The target is an HhH-GPD domain-containing protein from Lactobacillales.

Target sequence: MLNNESARQLIEEIIKLYPDAKPTMRYENPFQLMLVVILSAQATDASVEKVTDKLFERYPNPEAVVQSSPEEIEGYINSIGLYRNKAKYIYKSSQQLLDNFQGQVPQ

Starting binder sequence: NSQLEYVLLSQDFDDDDDDFDDDFAIFLNVLRFVFERRGLGRLGEVYARLLDDLRRTDRDAAREFRRIFRVEFRQSGGDAQLAVIRALLAVLNR

Predicted complex (target, then binder):
């Protein structure tokens, strides 16, 4: 049981206050989806789609990202808002994917 | 899939004030995506908008939300819905 009846009531009131969202962009695999989700924060679909082809080609997997740098990633996405933080997020997330595949992570 | 979601939501940034707003915006978009993949896209959007409102109106509460969310998410073994609810209750009841 979640905390109590207050939690359920809060969720129901919150739902009433906010309208539906619209769908998002194309991706072919979970890693590409990770990149798109990060890039989409406070950015238009059009601006994200302008960078994804080259970005996906350069970074097909987390290994490619960690062999690069946040600064190189910035160069692919600098037309998008929040690009410095997005590059950092992409890099750190890719590192954690590799660590979780090869190292021990508390459950 | 669930491992990807875990990595995305469990990011540990040692941020100062200058980076918090931007990092929080990315976190909210990730949260919305995780809910959408579980068929809870409307709920995810509701949470994202509410939490962005919290960030704009009470930045300290939003920081506390993120801190509590990380603890609850980890302790629940990656249950984002439970973690959001518990972190919201903790912050809104302060």

All complexes here are computer models, so structures and binding outcomes alike are predicted rather than measured.

The first step makes two mutations in the binder, Leu4 to Gln and Val30 to Ile. Leu4, in helix 1, rests on target Met34, and Val30, in helix 2, on target Val37 and Tyr89. The predicted consequence is preserved binding. Gln4 reaches target Pro30, Met34 and Leu97, Ile30 keeps the same partners, and binder Gln11 stops packing against target Ser93. Gains and losses may cancel. The starting design remains the parent, the best design so far, on which the next step builds.

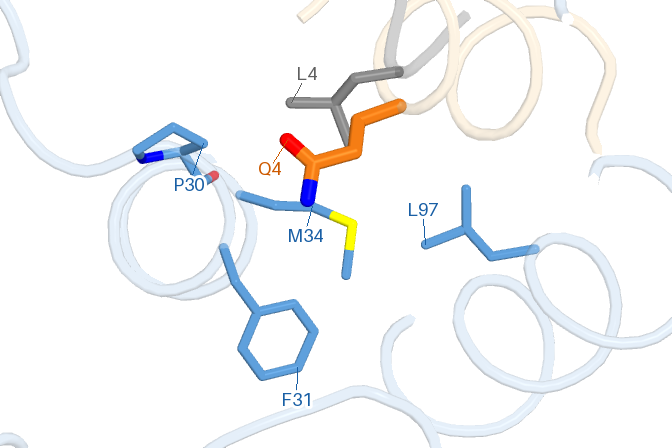
Leu4 to Gln beside target Pro30, Met34 and Leu97, with the old side chain gray, the new one orange and target residues blue. The close-ups each come from a single predicted structure, whose polar contacts are dashed; only those that persist from model to model count as bonds in the text.

Step two pairs Asp22 to Trp with Arg86 to Ser. Asp22, in helix 2, lies against target Leu82 and Asn85, while Arg86, in helix 5, has no stable contact. Predicted recognition of the target is poorer than in the parent. The variant cannot be placed reliably. A bulky indole may not fit at position 22, though either mutation could be responsible.

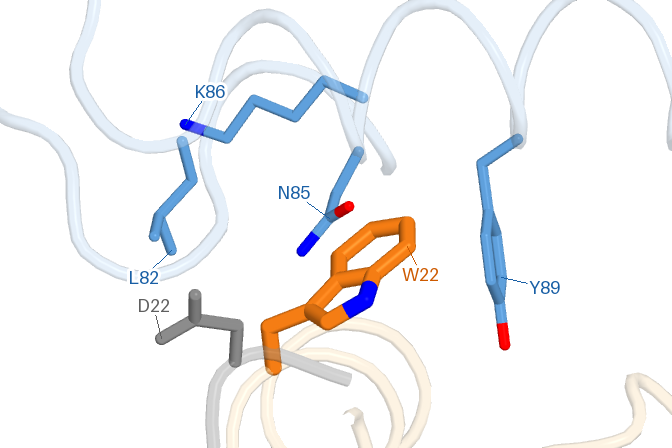
Asp22 to Trp near target Leu82, Asn85, Lys86 and Tyr89.

Step three changes Ala25 to Glu in helix 2, where the alanine methyl meets target Gln42. The modelled grip loosens. No dependable arrangement emerges, but a long, charged side chain plausibly suits this spot less than a small one.

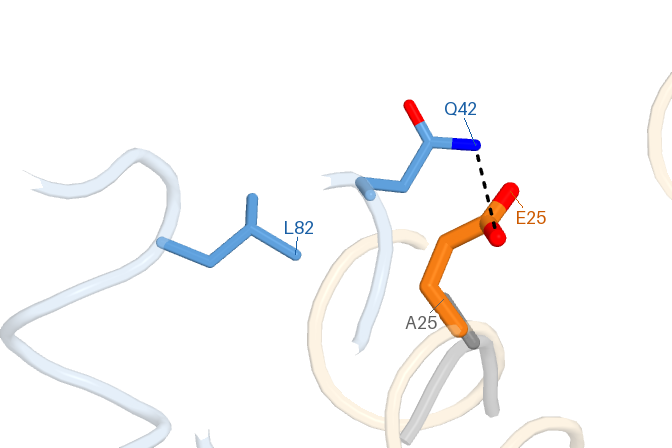
Ala25 to Glu beside target Gln42 and Leu82.

Step four combines Gln3 to Thr, Asp15 to Ser and Arg66 to Gly. Gln3, in helix 1, leans on target Phe101; loop residue Asp15 and Arg66 in helix 4 lack lasting target contacts. Weakened binding is the computed result, and the new contacts are uncertain. Threonine may be too short to reach the ring, or glycine may destabilize its helix.

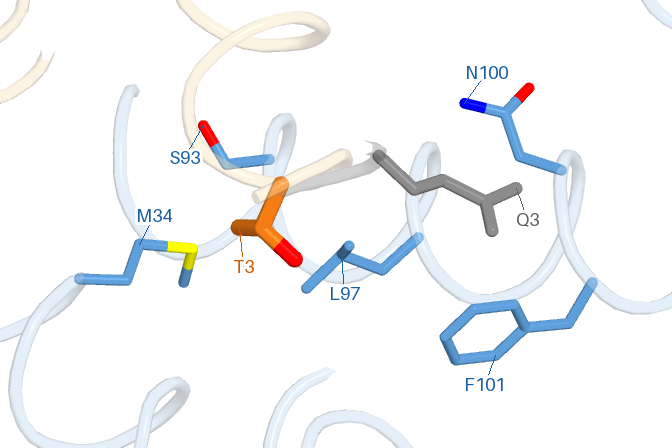
Gln3 to Thr, overlaid on the parent's pose, near target Leu97, Asn100 and Phe101.

Step five brings Leu4 to Ile, Ser10 to Asn and Leu54 to Ile. Leu4 touches target Met34, loop residue Ser10 grazes target Gln96, and Leu54 in helix 3 has no regular target partner. Predicted recognition improves, and this variant becomes the parent.

The binder shifts. Ile4 covers target Pro30, Met34 and Leu97, and Asn10 forms hydrogen bonds with target Gln96, including through backbone. Binder Gln11 loses its bond to that glutamine, and binder Phe13 leaves target Lys88 and Lys92. Better hydrophobic packing or the new bonds could explain the gain, but neither is tested alone.

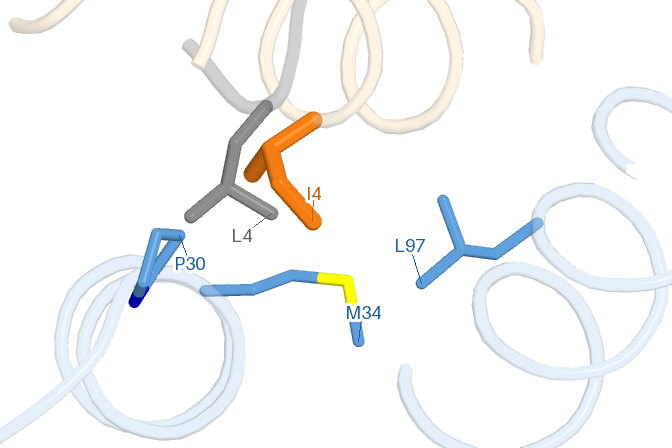
Leu4 to Ile beside target Pro30, Met34 and Leu97.

Step six tries Ala25 to Glu on this parent, where the alanine only brushes target Ala41, Gln42 and Leu82. The grip is predicted to loosen. Again the model finds no reliable placement, suggesting that light contact need not mean room for a carboxylate.

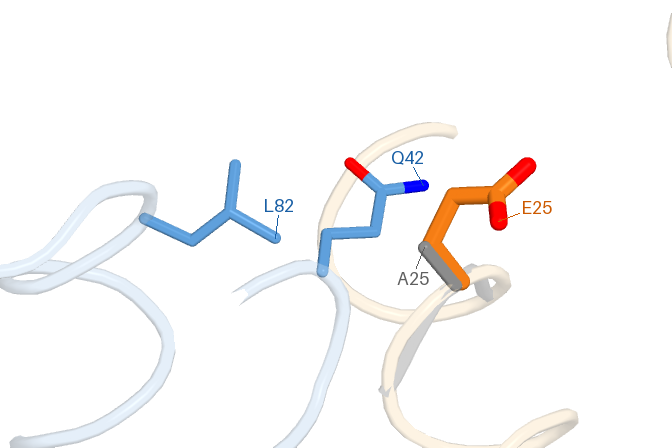
Ala25 to Glu, overlaid on the parent's pose, with target Gln42 and Leu82.

Step seven changes Glu36 to Arg, at a helix 2 position with no persistent target contact. Binding is predicted to be preserved, and the parent stays. The binder moves and its Ile4 slips off target Leu97, but Arg36 finds no partner, which probably explains why the charge reversal is tolerated.

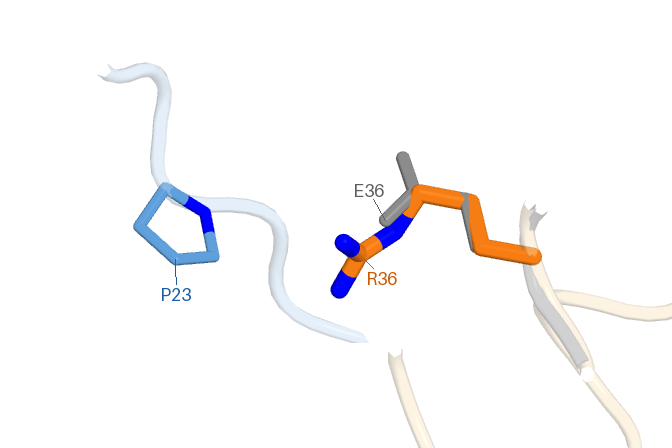
Glu36 to Arg near target Pro23, with the parent overlaid on the new pose.

Step eight makes Gln3 to Phe, Phe33 to Leu and Arg42 to Ser. Gln3 skims target Leu97, Phe101 and Gln104; Phe33, in helix 2, presses on target Leu33 and Val37; Arg42, in helix 3, meets target Ile11. Computed recognition is far poorer than in the parent. No trustworthy geometry results. Removing an aromatic ring from a hydrophobic patch is a plausible cause, though all three mutations may contribute.

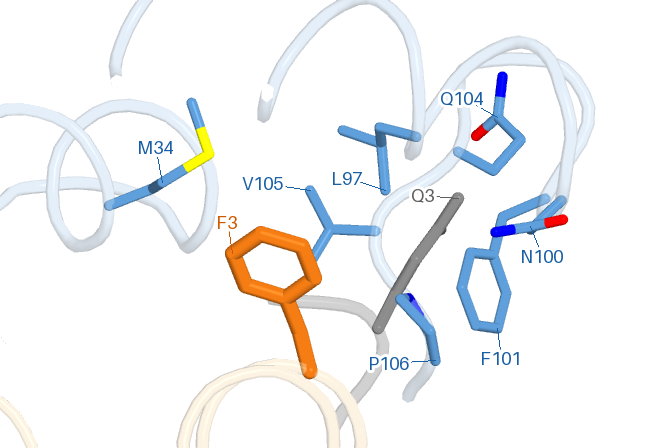
Gln3 to Phe near target Leu97, Phe101, Gln104 and Pro106.

Step nine pairs Asp12 to Glu with Asp22 to Ala. Loop residue Asp12 just reaches target Lys92, and Asp22 sits against target Leu82 and Asn85. The modelled grip tightens greatly, and both mutations carry forward.

In the shifted complex, Glu12 makes a backbone hydrogen bond with target Lys92, and Ala22 rests on target Asn85. Binder Leu8 gains packing against target Tyr89, binder Asp14 gains a salt bridge to target Lys88, and target Gln96 bonds to binder Gln11 in place of Asn10. A small residue at 22 may let the helix settle better, consistent with the tryptophan result, but Glu12 may share the credit.

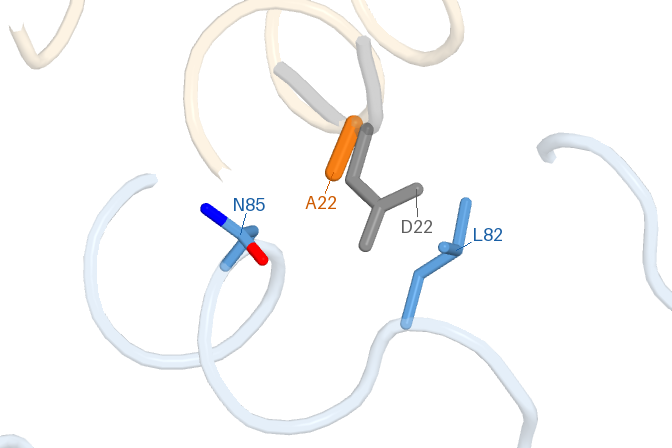
Asp22 to Ala beside target Leu82 and Asn85, with the parent overlaid on the new pose.

Step ten changes Arg37 to Leu in helix 2, where the parent's arginine has no consistent target contact. The expected consequence is greatly weakened binding. Leu37 touches target Leu33, but the binder moves and its Glu12 loses the backbone bond to target Lys92. A new hydrophobic contact can apparently cost more elsewhere than it earns.

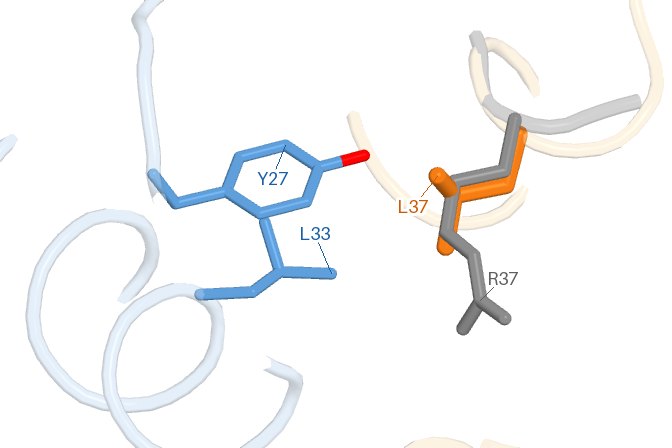
Arg37 to Leu near target Tyr27 and Leu33, with the parent overlaid on the new pose.

Step eleven changes Phe27 to Asn, at a helix 2 site in marginal contact with target Tyr89. Predicted recognition falls far below the parent's. Asn27 is just as marginal, but the binder repositions. Its Arg37 gains target Leu33, while packing of its Leu8 on target Tyr89 and its Gln11 on target Lys92 disappears, as does the bridge to target Lys88. The ring may support the binder's own fold.

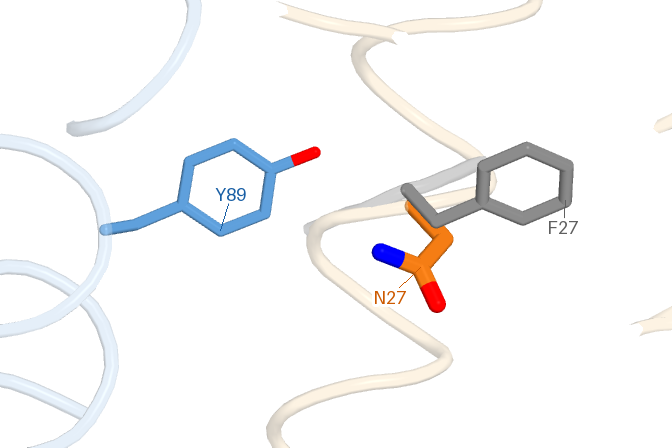
Phe27 to Asn near target Tyr89, with the parent overlaid on the new pose.

Step twelve makes Ile26 to Val and Phe33 to Thr, both in helix 2. Ile26 nestles among target Ile38, Ala41, Asn85, Lys86 and Tyr89, and Phe33 covers target Leu33 and Val37. The computed grip loosens sharply, leaving the binder's position unresolved. Both side chains shrink, probably giving up hydrophobic burial, though their effects cannot be separated.

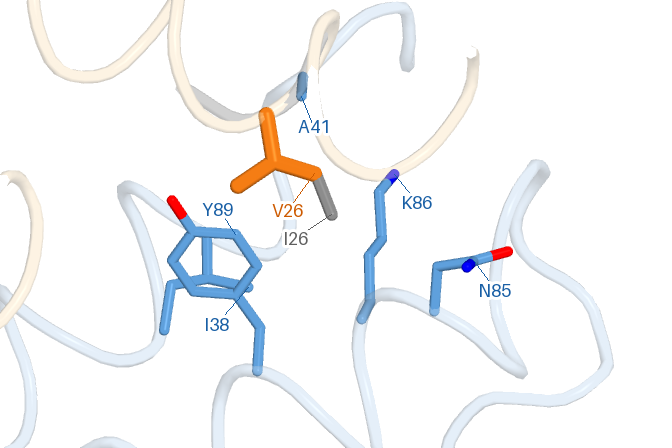
Ile26 to Val, overlaid on the parent's pose, among target Ile38, Ala41, Asn85, Lys86 and Tyr89.

Step thirteen combines Val7 to Glu and Glu36 to Asp. Val7, in helix 1, fits against target Ser93, Gln96 and Leu97, while Glu36 has no fixed target partner. The prediction is much weaker binding. Glu7 hydrogen-bonds to target Gln96 and Asn100, and Asp36 grazes target Pro23, Thr24 and Met25. The displaced binder picks up packing through its Arg37, Leu43 and Glu45 but loses the backbone bond to target Lys92. The new polar bonds probably fail to repay the loss of valine's nonpolar fit.

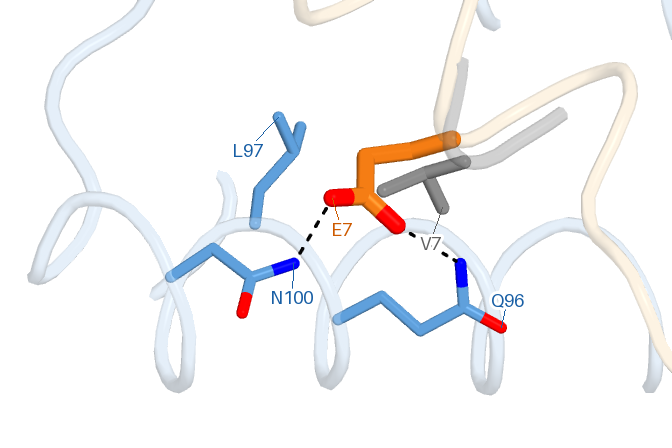
Val7 to Glu near target Gln96, Leu97 and Asn100, with the parent overlaid on the new pose.

Step fourteen changes Asp14 to Glu in the loop, where the aspartate forms salt bridges with target Lys88 and Lys92. Modelled recognition is improved, making this variant the parent. Glu14 keeps only the bridge to target Lys92, so the contacts alone do not explain the gain. The longer side chain may pair with less strain.

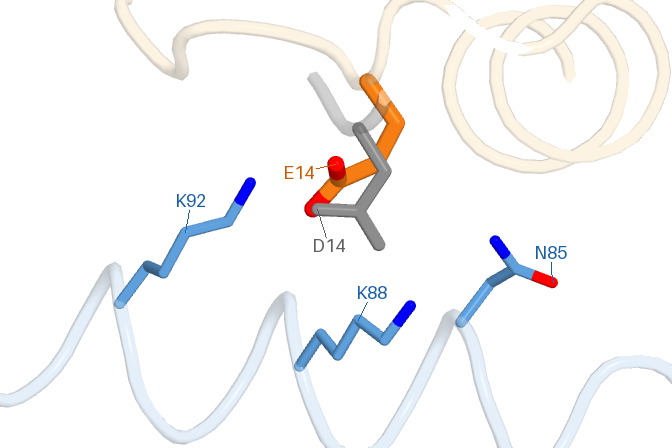
Asp14 to Glu near target Asn85, Lys88 and Lys92.

Step fifteen pairs Glu36 to Arg with Ala48 to Val, the latter in helix 3. Neither original residue steadily touches the target. The predicted grip loosens. Neither replacement engages the target, so the cause is unclear. Since Arg36 alone is neutral on an earlier parent, suspicion falls on valine, a poorer helix former than alanine.

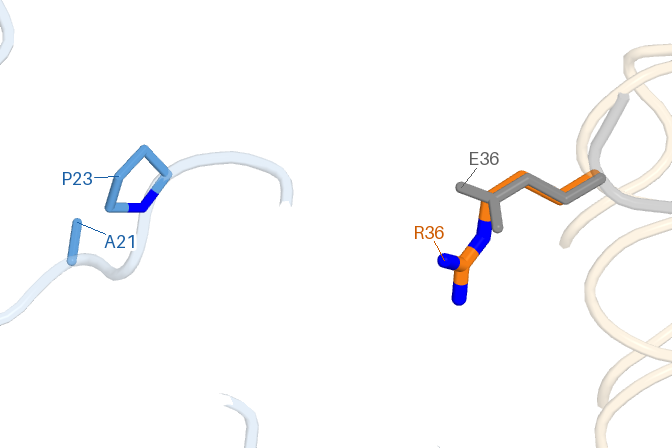
Glu36 to Arg near target Ala21 and Pro23.

Step sixteen applies Ala25 to Glu to the current parent, whose alanine lies against target Gln42. The computed consequence is greatly weakened binding. Glu25 keeps that contact and adds a hydrogen bond, while binder Gln3, Tyr6 and Asn10 gain contacts with target Val105, Pro106 and Gln96, respectively. However, binder Leu8 loses its packing on target Tyr89, and binder Gln11 lets go of target Lys92 and Gln96. Accommodating glutamate seems to disturb more valuable interactions.

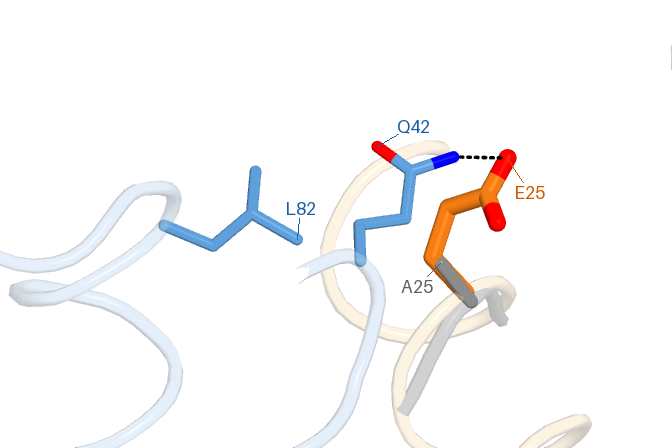
Ala25 to Glu beside target Gln42 and Leu82, with the parent overlaid on the new pose.

The best design comes from step fourteen and is predicted to bind far better than the start, with a confidently modelled interface. It carries Leu4 to Ile, Ser10 to Asn, Asp12 to Glu, Asp14 to Glu, Asp22 to Ala and Leu54 to Ile.

Final sequence: NSQIEYVLLNQEFEDDDDDFDADFAIFLNVLRFVFERRGLGRLGEVYARLLDDIRRTDRDAAREFRRIFRVEFRQSGGDAQLAVIRALLAVLNR

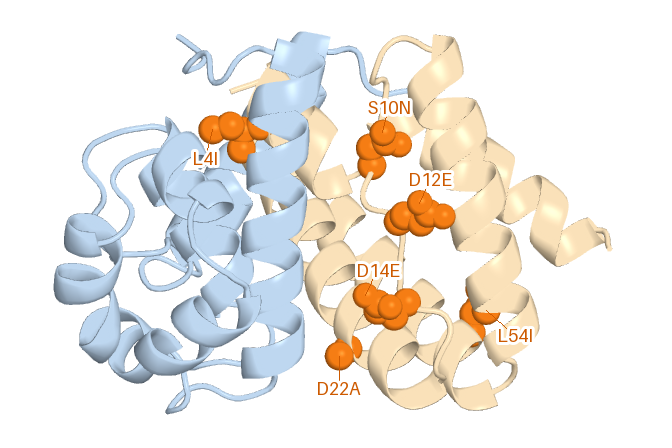
The final complex, with the target pale blue, the binder pale orange and side chains that differ from the start as orange spheres.

For this target, the predictions favor two largely hydrophobic helical faces joined by a polar loop. In helix 1, aliphatic Ile4, Val7 and Leu8 cover target Met34, Ile38, Tyr89 and Leu97. In helix 2, Ile26, Val30 and aromatic Phe33 extend the packing over target Leu33, Val37 and Ala41, while positions 22 and 25 do best as alanine. In the loop, the models favor Gln11 bonding to target Ser93 and Gln96, with glutamates at 12 and 14 engaging target Lys92.

The clearest things to avoid in the binder are glutamate at 25, asparagine at 27 and leucine at 37, each unfavorable alone. Combined mutations also argue, less firmly, against charge at 7, bulk at 22 and smaller side chains at 26 and 33.